# Fitting a helical minibinder to a Ferrithrix regulator

A binder for this site had to cover exposed nonpolar side chains while accommodating the charged and polar groups around them. Burying a greasy surface is usually favorable, but taking water away from a charge is costly unless a partner replaces it.

The target was the C-terminal region of a transcriptional regulatory protein from Ferrithrix thermotolerans DSM 19514, and the binder had 74 residues and two helices. All structures and binding outcomes here were computed, not measured.

Target sequence: MNAAVATMTSAGNGPHRVDTEVLRAQDTELDLGARLLCVGARCMPLPAKEFELLFVLLAHAGQVVHREQLLAAGWTNPREVGKALEVYIPRLREKIETDPHHPTHIRTVCGIGYIFDREALGWAS

Starting binder: MDYTEEELEKILEFGRAVKEVLNAAEEVHKMPESEERRKAKRRLRRLFERMPRKPPELTRVLHQIKERERAAAQ

In silico complex, binder last:
Amino acid sequence: MNAAVATMTSAGNGPHRVDTEVLRAQDTELDLGARLLCVGARCMPLPAKEFELLFVLLAHAGQVVHREQLLAAGWTNPREVGKALEVYIPRLREKIETDPHHPTHIRTVCGIGYIFDREALGWAS
Amino acid sequence: MDYTEEELEKILEFGRAVKEVLNAAEEVHKMPESEERRKAKRRLRRLFERMPRKPPELTRVLHQIKERERAAAQ
Repeated sequence: MNAAVATMTSAGNGPHRVDTEVLRAQDTELDLGARLLCVGARCMPLPAKEFELLFVLLAHAGQVVHREQLLAAGWTNPREVGKALEVYIPRLREKIETDPHHPTHIRTVCGIGYIFDREALGWAS
Repeated sequence: MDYTEEELEKILEFGRAVKEVLNAAEEVHKMPESEERRKAKRRLRRLFERMPRKPPELTRVLHQIKERERAAAQ
């Protein structure tokens, strides 16, 4: 189960990584047990809401996640919908994107939601 | 924007499934290395494998909502 959907364990994910809870797409790695984000060689812990949103996006890498789905995963009250994502998505982009104003990982799908691209357009890593 | 009852149910079901995985991950995160932690990791894996992969019909429903919003806009 390491095709288009990220897996928690992968046979091709290093010689001794079979029991880690890690999601990957592009140069981004999220360790679920450690709540640690790694982008290339840089690793940092994530605040709870950023971790939860990134988990959903990475678990569905390559698929559009609707705004309501993201909010239902992280919040109990959907009436706070638009303002929350406008705060947290930029925070994730600052940690993941080379240039948050021209994202190549977390893209907005106007009027619908967000997608974590599985591959950068134009070349594979 | 308004959702049908069916659409809202699917959104909430998705949220609950994701929250189960996130809660299991937090439990693993808080645990010291132990047999209990290894058991919690296996449960986390099973919950993740059962989590819905954003069903195609929900995606189409959300697209239809977007089209309705465009038709209603000035």

Each candidate was built from, and compared with, the best design so far, called the reference. Changes always refer to the binder.

## M1F + R37V

Loop residue Met1 had no steady target contact, and Arg37 in helix 2 grazed target Gly33. Predicted affinity after M1F + R37V fell sharply. No reliable bound arrangement emerged, a loss those sparse contacts did not explain.

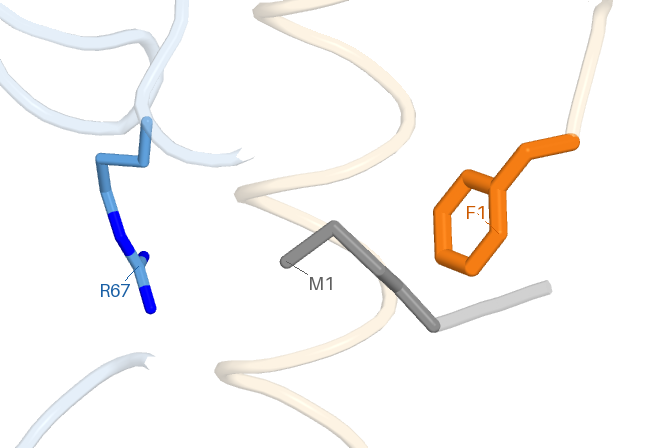
M1F overlaid on the reference pose near target Arg67, with the old side chain gray, the new one orange and target residues blue. The close-ups each come from a single predicted structure, whose polar contacts are dashed; the text counts only contacts that most of the models share.

## V21M + L22K

In helix 1, Val21 rested on target Phe55, and Leu22 on target Phe51, Glu52 and Phe55. Per the model, V21M + L22K probably lowered affinity greatly. The binder could not be placed with confidence. Burying lysine against aromatic rings was a plausible cause, though methionine may have contributed.

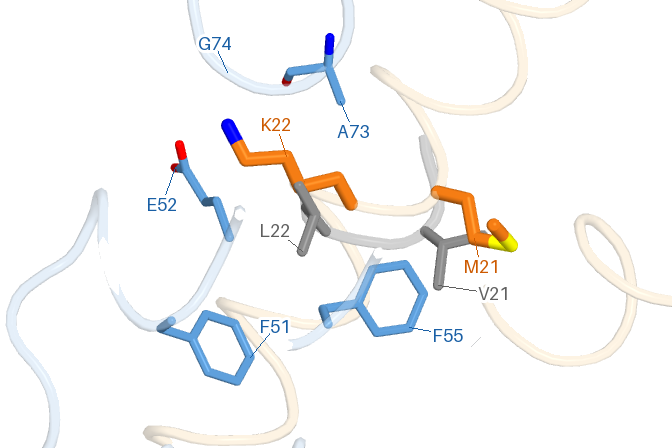
V21M and L22K overlaid on the reference pose near target Phe51, Glu52 and Phe55.

## K41P + L62H

In helix 2, Lys41 brushed target Asp19 and Glu21, while Leu62 had no steady partner. The prediction, in short: likely worse binding. Pro41 lay against target Glu21, and His62 found no lasting contact. Proline lacks a backbone hydrogen-bond donor and may have disturbed the helix.

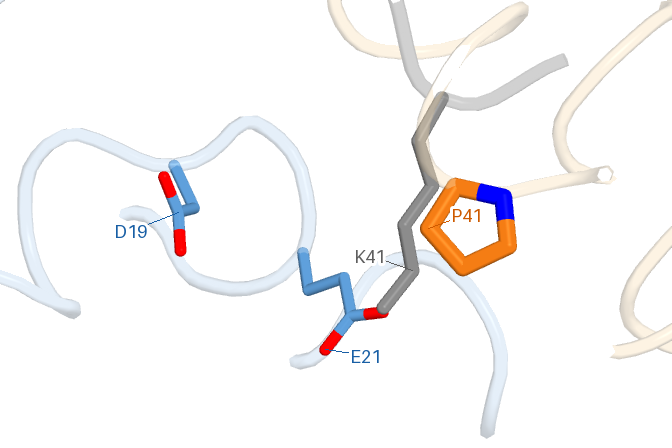
K41P beside target Asp19 and Glu21.

## K41P + L58I

This candidate paired the same proline with a change at Leu58, which touched target Gln69 from helix 2. With K41P + L58I, the binder was predicted to grip far worse. No dependable pose remained. Beta-branched isoleucine may have compounded the strain from proline.

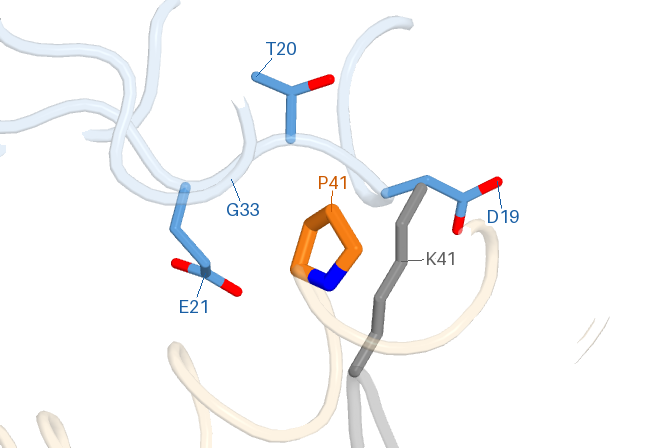
K41P with target Asp19, Thr20, Glu21 and Gly33.

## L8E + R53Y

Leu8 in helix 1 lacked a steady contact, and Arg53 in helix 2 skimmed target Met1, His60 and Gln63. The L8E + R53Y variant was predicted to bind better and replaced the starting design as the reference.

In a shifted pose, Glu8 formed a salt bridge with target Arg79. Tyr53 lay against target His60 and Gln63 and hydrogen-bonded to the target's Val64 backbone. Either the charge pair or the ring's fit could have helped.

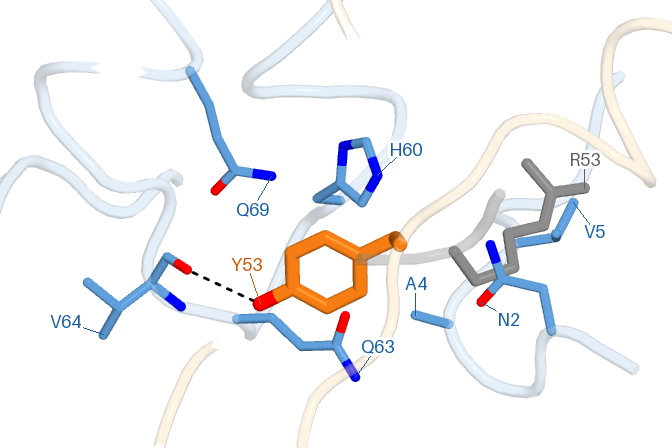
R53Y among target His60, Gln63 and Val64.

## K41R + P55F

Lys41 now formed salt bridges with target Asp19 and Glu21, while Pro55 in helix 2 had no regular partner. Computed affinity after K41R + P55F improved, and both changes were carried forward.

Arg41 kept the bridge to target Glu21 and hydrogen-bonded to the target's Asp19 backbone. The binder's new Phe55 made no steady contact. Arginine's broad, donor-rich tip may have suited this acidic patch, and removing proline may have steadied the helix.

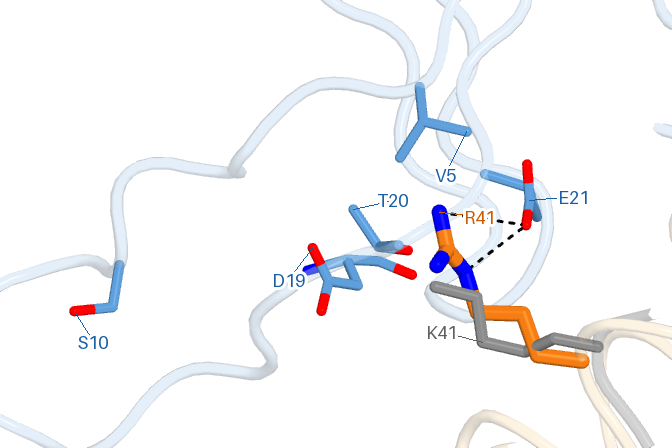
K41R near target Ser10, Asp19 and Glu21.

## K19I + K66M

Lys19 in helix 1 grazed target Ala72 and Ala73. Lys66 in helix 2 touched target His66 and paired with target Glu68. Per the model, K19I + K66M probably cut affinity severely. Ile19 had no lasting contact, and Met66 traded the salt bridge for contact with target Ile112. These differences did not establish the cause.

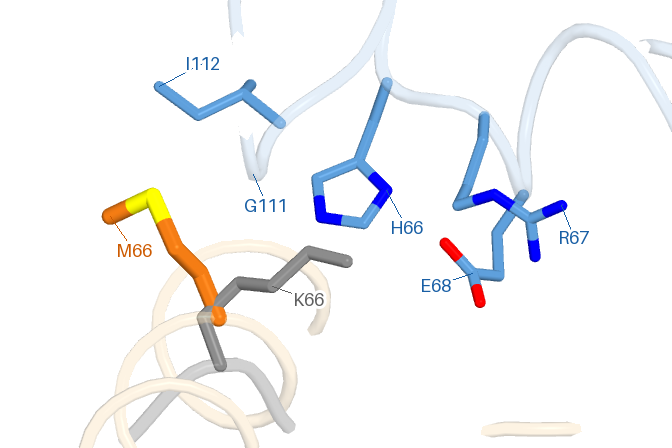
K66M near target His66, Glu68 and Ile112.

## E8D + L22Y + R41N

Glu8 paired with target Arg79, Leu22 covered the target's aromatic patch, and Arg41 engaged its acidic one. The short version: binding was expected to be much worse.

The pose shifted, although Asp8 preserved the salt bridge. Tyr22 hydrogen-bonded to target Arg35 but left target Phe55, and Asn41 scarcely reached target Glu21. Tyrosine may have been too bulky, or neutral asparagine a poor substitute for arginine.

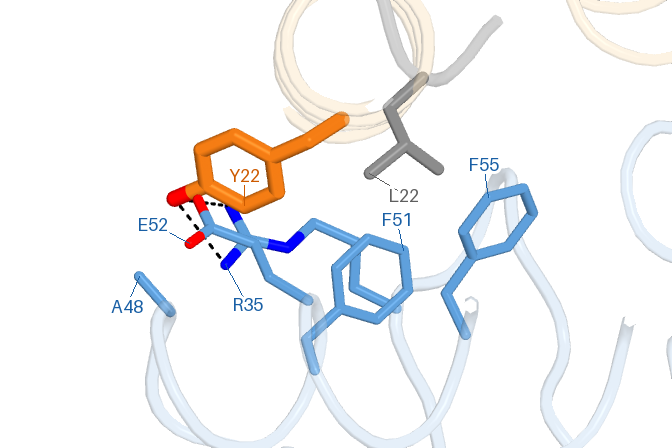
L22Y among target Arg35, Phe51, Glu52 and Phe55.

## Y3F + R37K

Loop residue Tyr3 leaned on target Arg79. Arg37 lay against the like-charged target Arg17 and hydrogen-bonded to the target's Val18 backbone. With Y3F + R37K, the modelled grip weakened.

Phe3 only brushed target Glu68 and Arg79. Lys37 gained a salt bridge with target Asp19, which perhaps failed to repay the backbone hydrogen bonds lost at binder positions 31, 37 and 41.

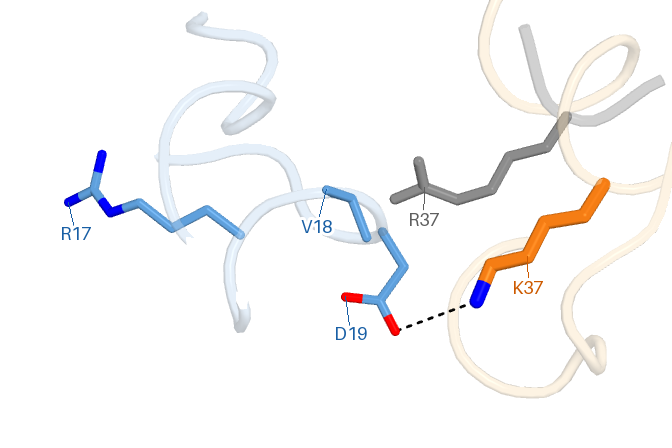
R37K beside target Arg17, Val18 and Asp19.

## Y3A + P52V + K66Y

Tyr3 still touched target Arg79, Pro52 in helix 2 had no steady partner, and Lys66 engaged target His66 and Glu68. This variant was expected to bind better and became the reference.

Ala3 made no lasting contact, Val52 grazed target Ala59 and His60, and Tyr66 skimmed target Gly111. Elsewhere, binder Met1 met target Glu68, and Lys19 hydrogen-bonded to the target's Ala73 backbone. The benefit may have been indirect, perhaps from removing another helical proline.

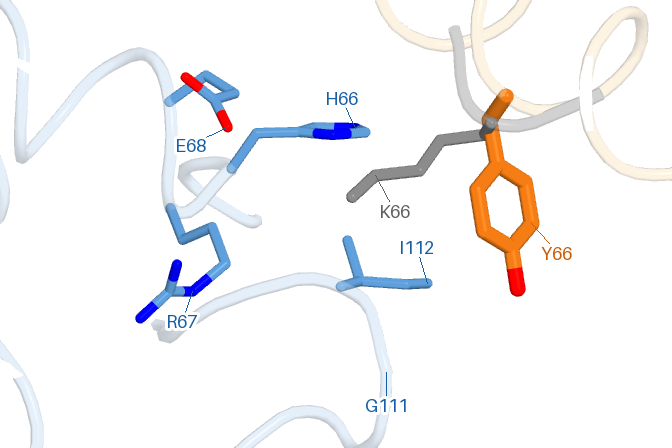
K66Y near target His66, Glu68 and Gly111.

## N23R + Y53R

Neither Asn23 in helix 1 nor, by now, Tyr53 touched the target consistently. Predicted affinity after N23R + Y53R dropped. Neither arginine found a steady partner, and binder Arg45 lost its hydrogen bond to the target's Met8 backbone. Direct contacts at the changed positions offered no explanation.

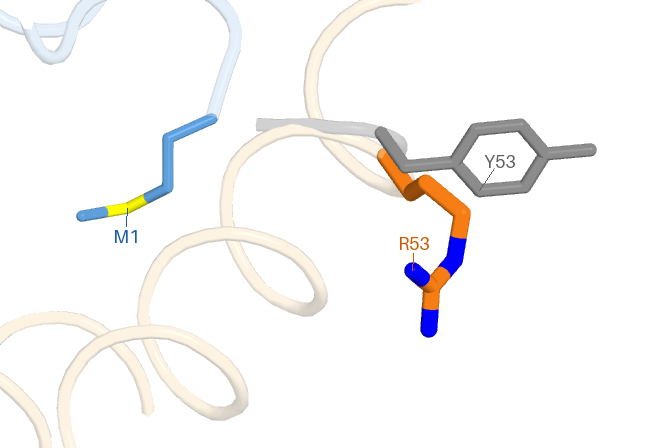
Y53R with target Met1.

## L62I + H63E

Leu62 now sat against target His66, Glu68 and Gln69, while its helix neighbor His63 had no regular contact. Per the model, L62I + H63E probably left affinity about the same, so the reference stood. Ile62 kept those partners and Glu63 reached target His66, suggesting that this spot tolerated either leucine or its isomer.

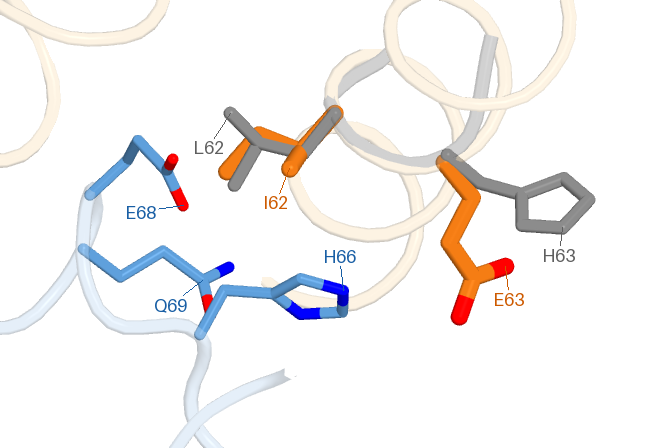
L62I and H63E beside target His66, Glu68 and Gln69.

## R16E + E69D

Arg16 in helix 1 and Glu69 in helix 2 both lacked steady target contacts. In short, binding was predicted to be weaker after R16E + E69D. The new residues also lacked partners, but Lys19 lost its hydrogen bonds to the backbone of target Ala72 and Ala73. Altered charge or aspartate's low helix propensity might have acted indirectly.

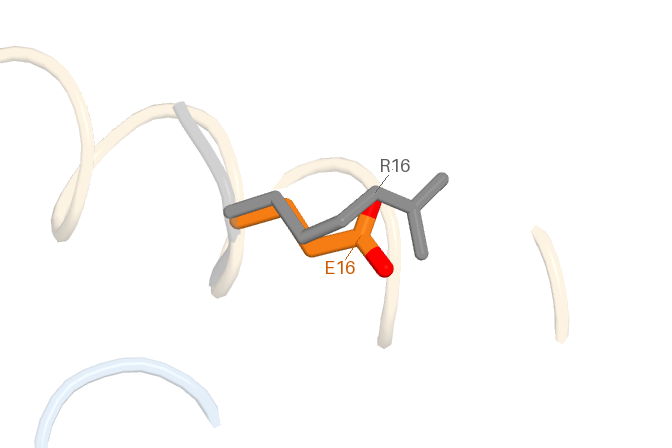
R16E, with no target residue close enough to draw.

## H29K + L62I + H63E

The earlier pair at positions 62 and 63 returned with a change at His29 in helix 1, which touched target Gly33 and Ala34 and hydrogen-bonded through its backbone to target Arg17. With all three, the predicted grip was about the same, and none was kept.

Lys29 retained only target Gly33, while the pair behaved as before. The histidine therefore seemed dispensable.

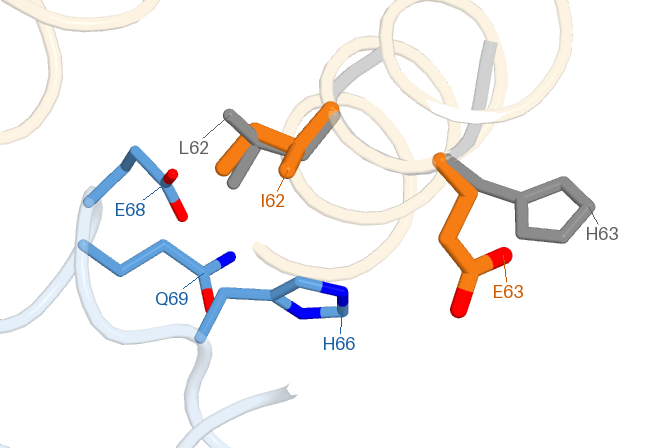
L62I and H63E with target His66, Glu68 and Gln69.

## M31G + E33R + R41M

In the connecting loop, Met31's backbone hydrogen-bonded to target Arg17, and Glu33 sat near the like-charged target Asp19. Arg41 engaged target Ser10, Asp19 and Glu21. This variant was predicted to bind far worse.

Gly31 and Arg33 had no steady partners, and Met41 merely rested on target Asp19. Losing arginine's polar network was a likely cost, possibly alongside a floppier loop.

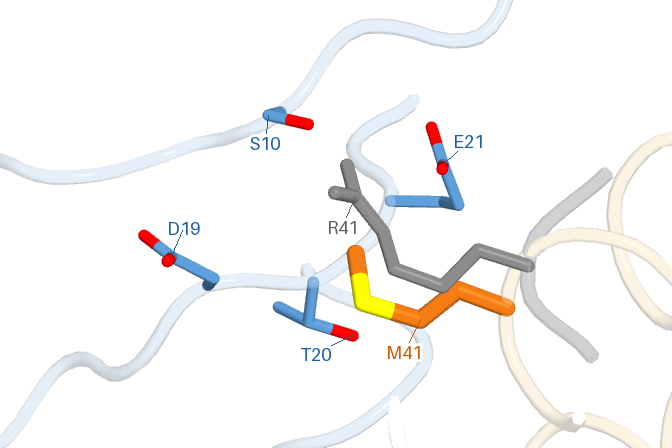
R41M near target Ser10, Asp19 and Glu21.

## I11W + L44H + V52I

Ile11 in helix 1 brushed target Glu68 and Ala72, Leu44 in helix 2 pressed against target Met8 and Glu21, and Val52 grazed target Ala59 and His60. Computed affinity after these changes fell steeply.

In a different pose, Trp11 touched target His60, Val65, Gln69 and Ala73. His44 hardly reached target Glu21 and Leu32, and Ile52 lost contact. The large indole may have displaced the binder, or polar histidine may have spoiled a nonpolar fit.

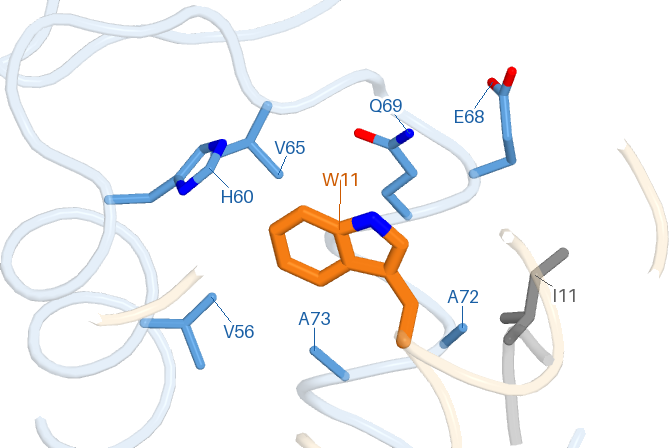
I11W among target His60, Val65, Gln69 and Ala73.

## I11G + K30R + L58M

Ile11 lightly touched target Glu68 and Ala72, Lys30 in helix 1 skimmed target Arg17, and Leu58 rested on target Gln69. Per the model, I11G + K30R + L58M probably lowered affinity greatly. No convincing complex emerged. Glycine could have loosened helix 1, or position 58 may have needed leucine's shape.

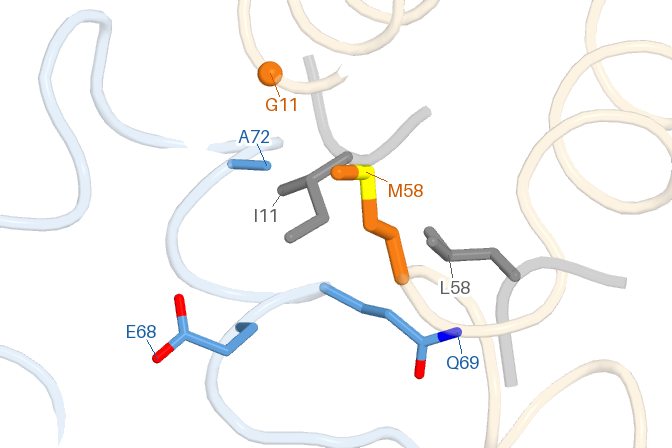
L58M and I11G overlaid on the reference pose near target Glu68, Gln69 and Ala72.

## The final design

The best design carried Y3A + L8E + K41R + P52V + R53Y + P55F + K66Y and was predicted to bind far better than the start.

Final binder: MDATEEEEEKILEFGRAVKEVLNAAEEVHKMPESEERRKARRRLRRLFERMVYKFPELTRVLHQIYERERAAAQ

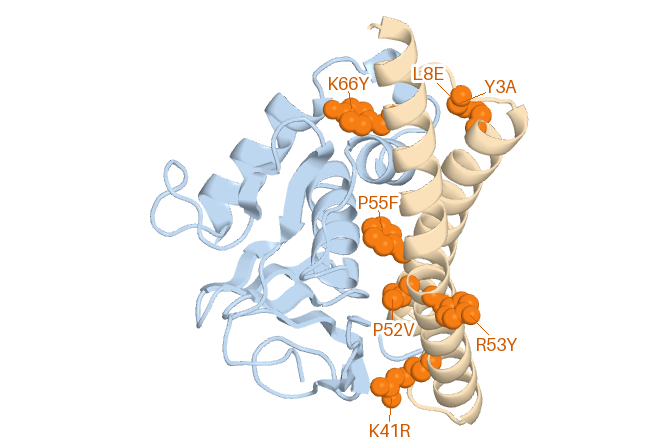
The final complex, with the target pale blue, the binder pale orange and side chains that differ from the start as orange spheres.

## What this target wanted

The predictions favored a nonpolar center. Binder Val18, Val21, Leu22, Phe48 and Met51 gathered around target Phe55, flanked by binder Phe14 and Leu44. The binder's own Phe55, Leu58 and Leu62 covered the area around target Gln69.

Around that center, they favored well-placed polar groups: arginine at binder position 41 facing target Asp19 and Glu21, supported by Arg37 and Arg45, an acid at position 8 facing target Arg79, and Lys19 reaching the target backbone. Binder positions 29, 62 and 63 tolerated some change, and the salt bridge from binder Lys66 was not essential.

They disfavored candidates with charge or extra bulk at binder position 22, a neutral residue at 41, replacements for Arg37 or Leu58, tryptophan or glycine at 11, or a new helical proline. Because changes came in groups, these preferences remained inferences about individual positions.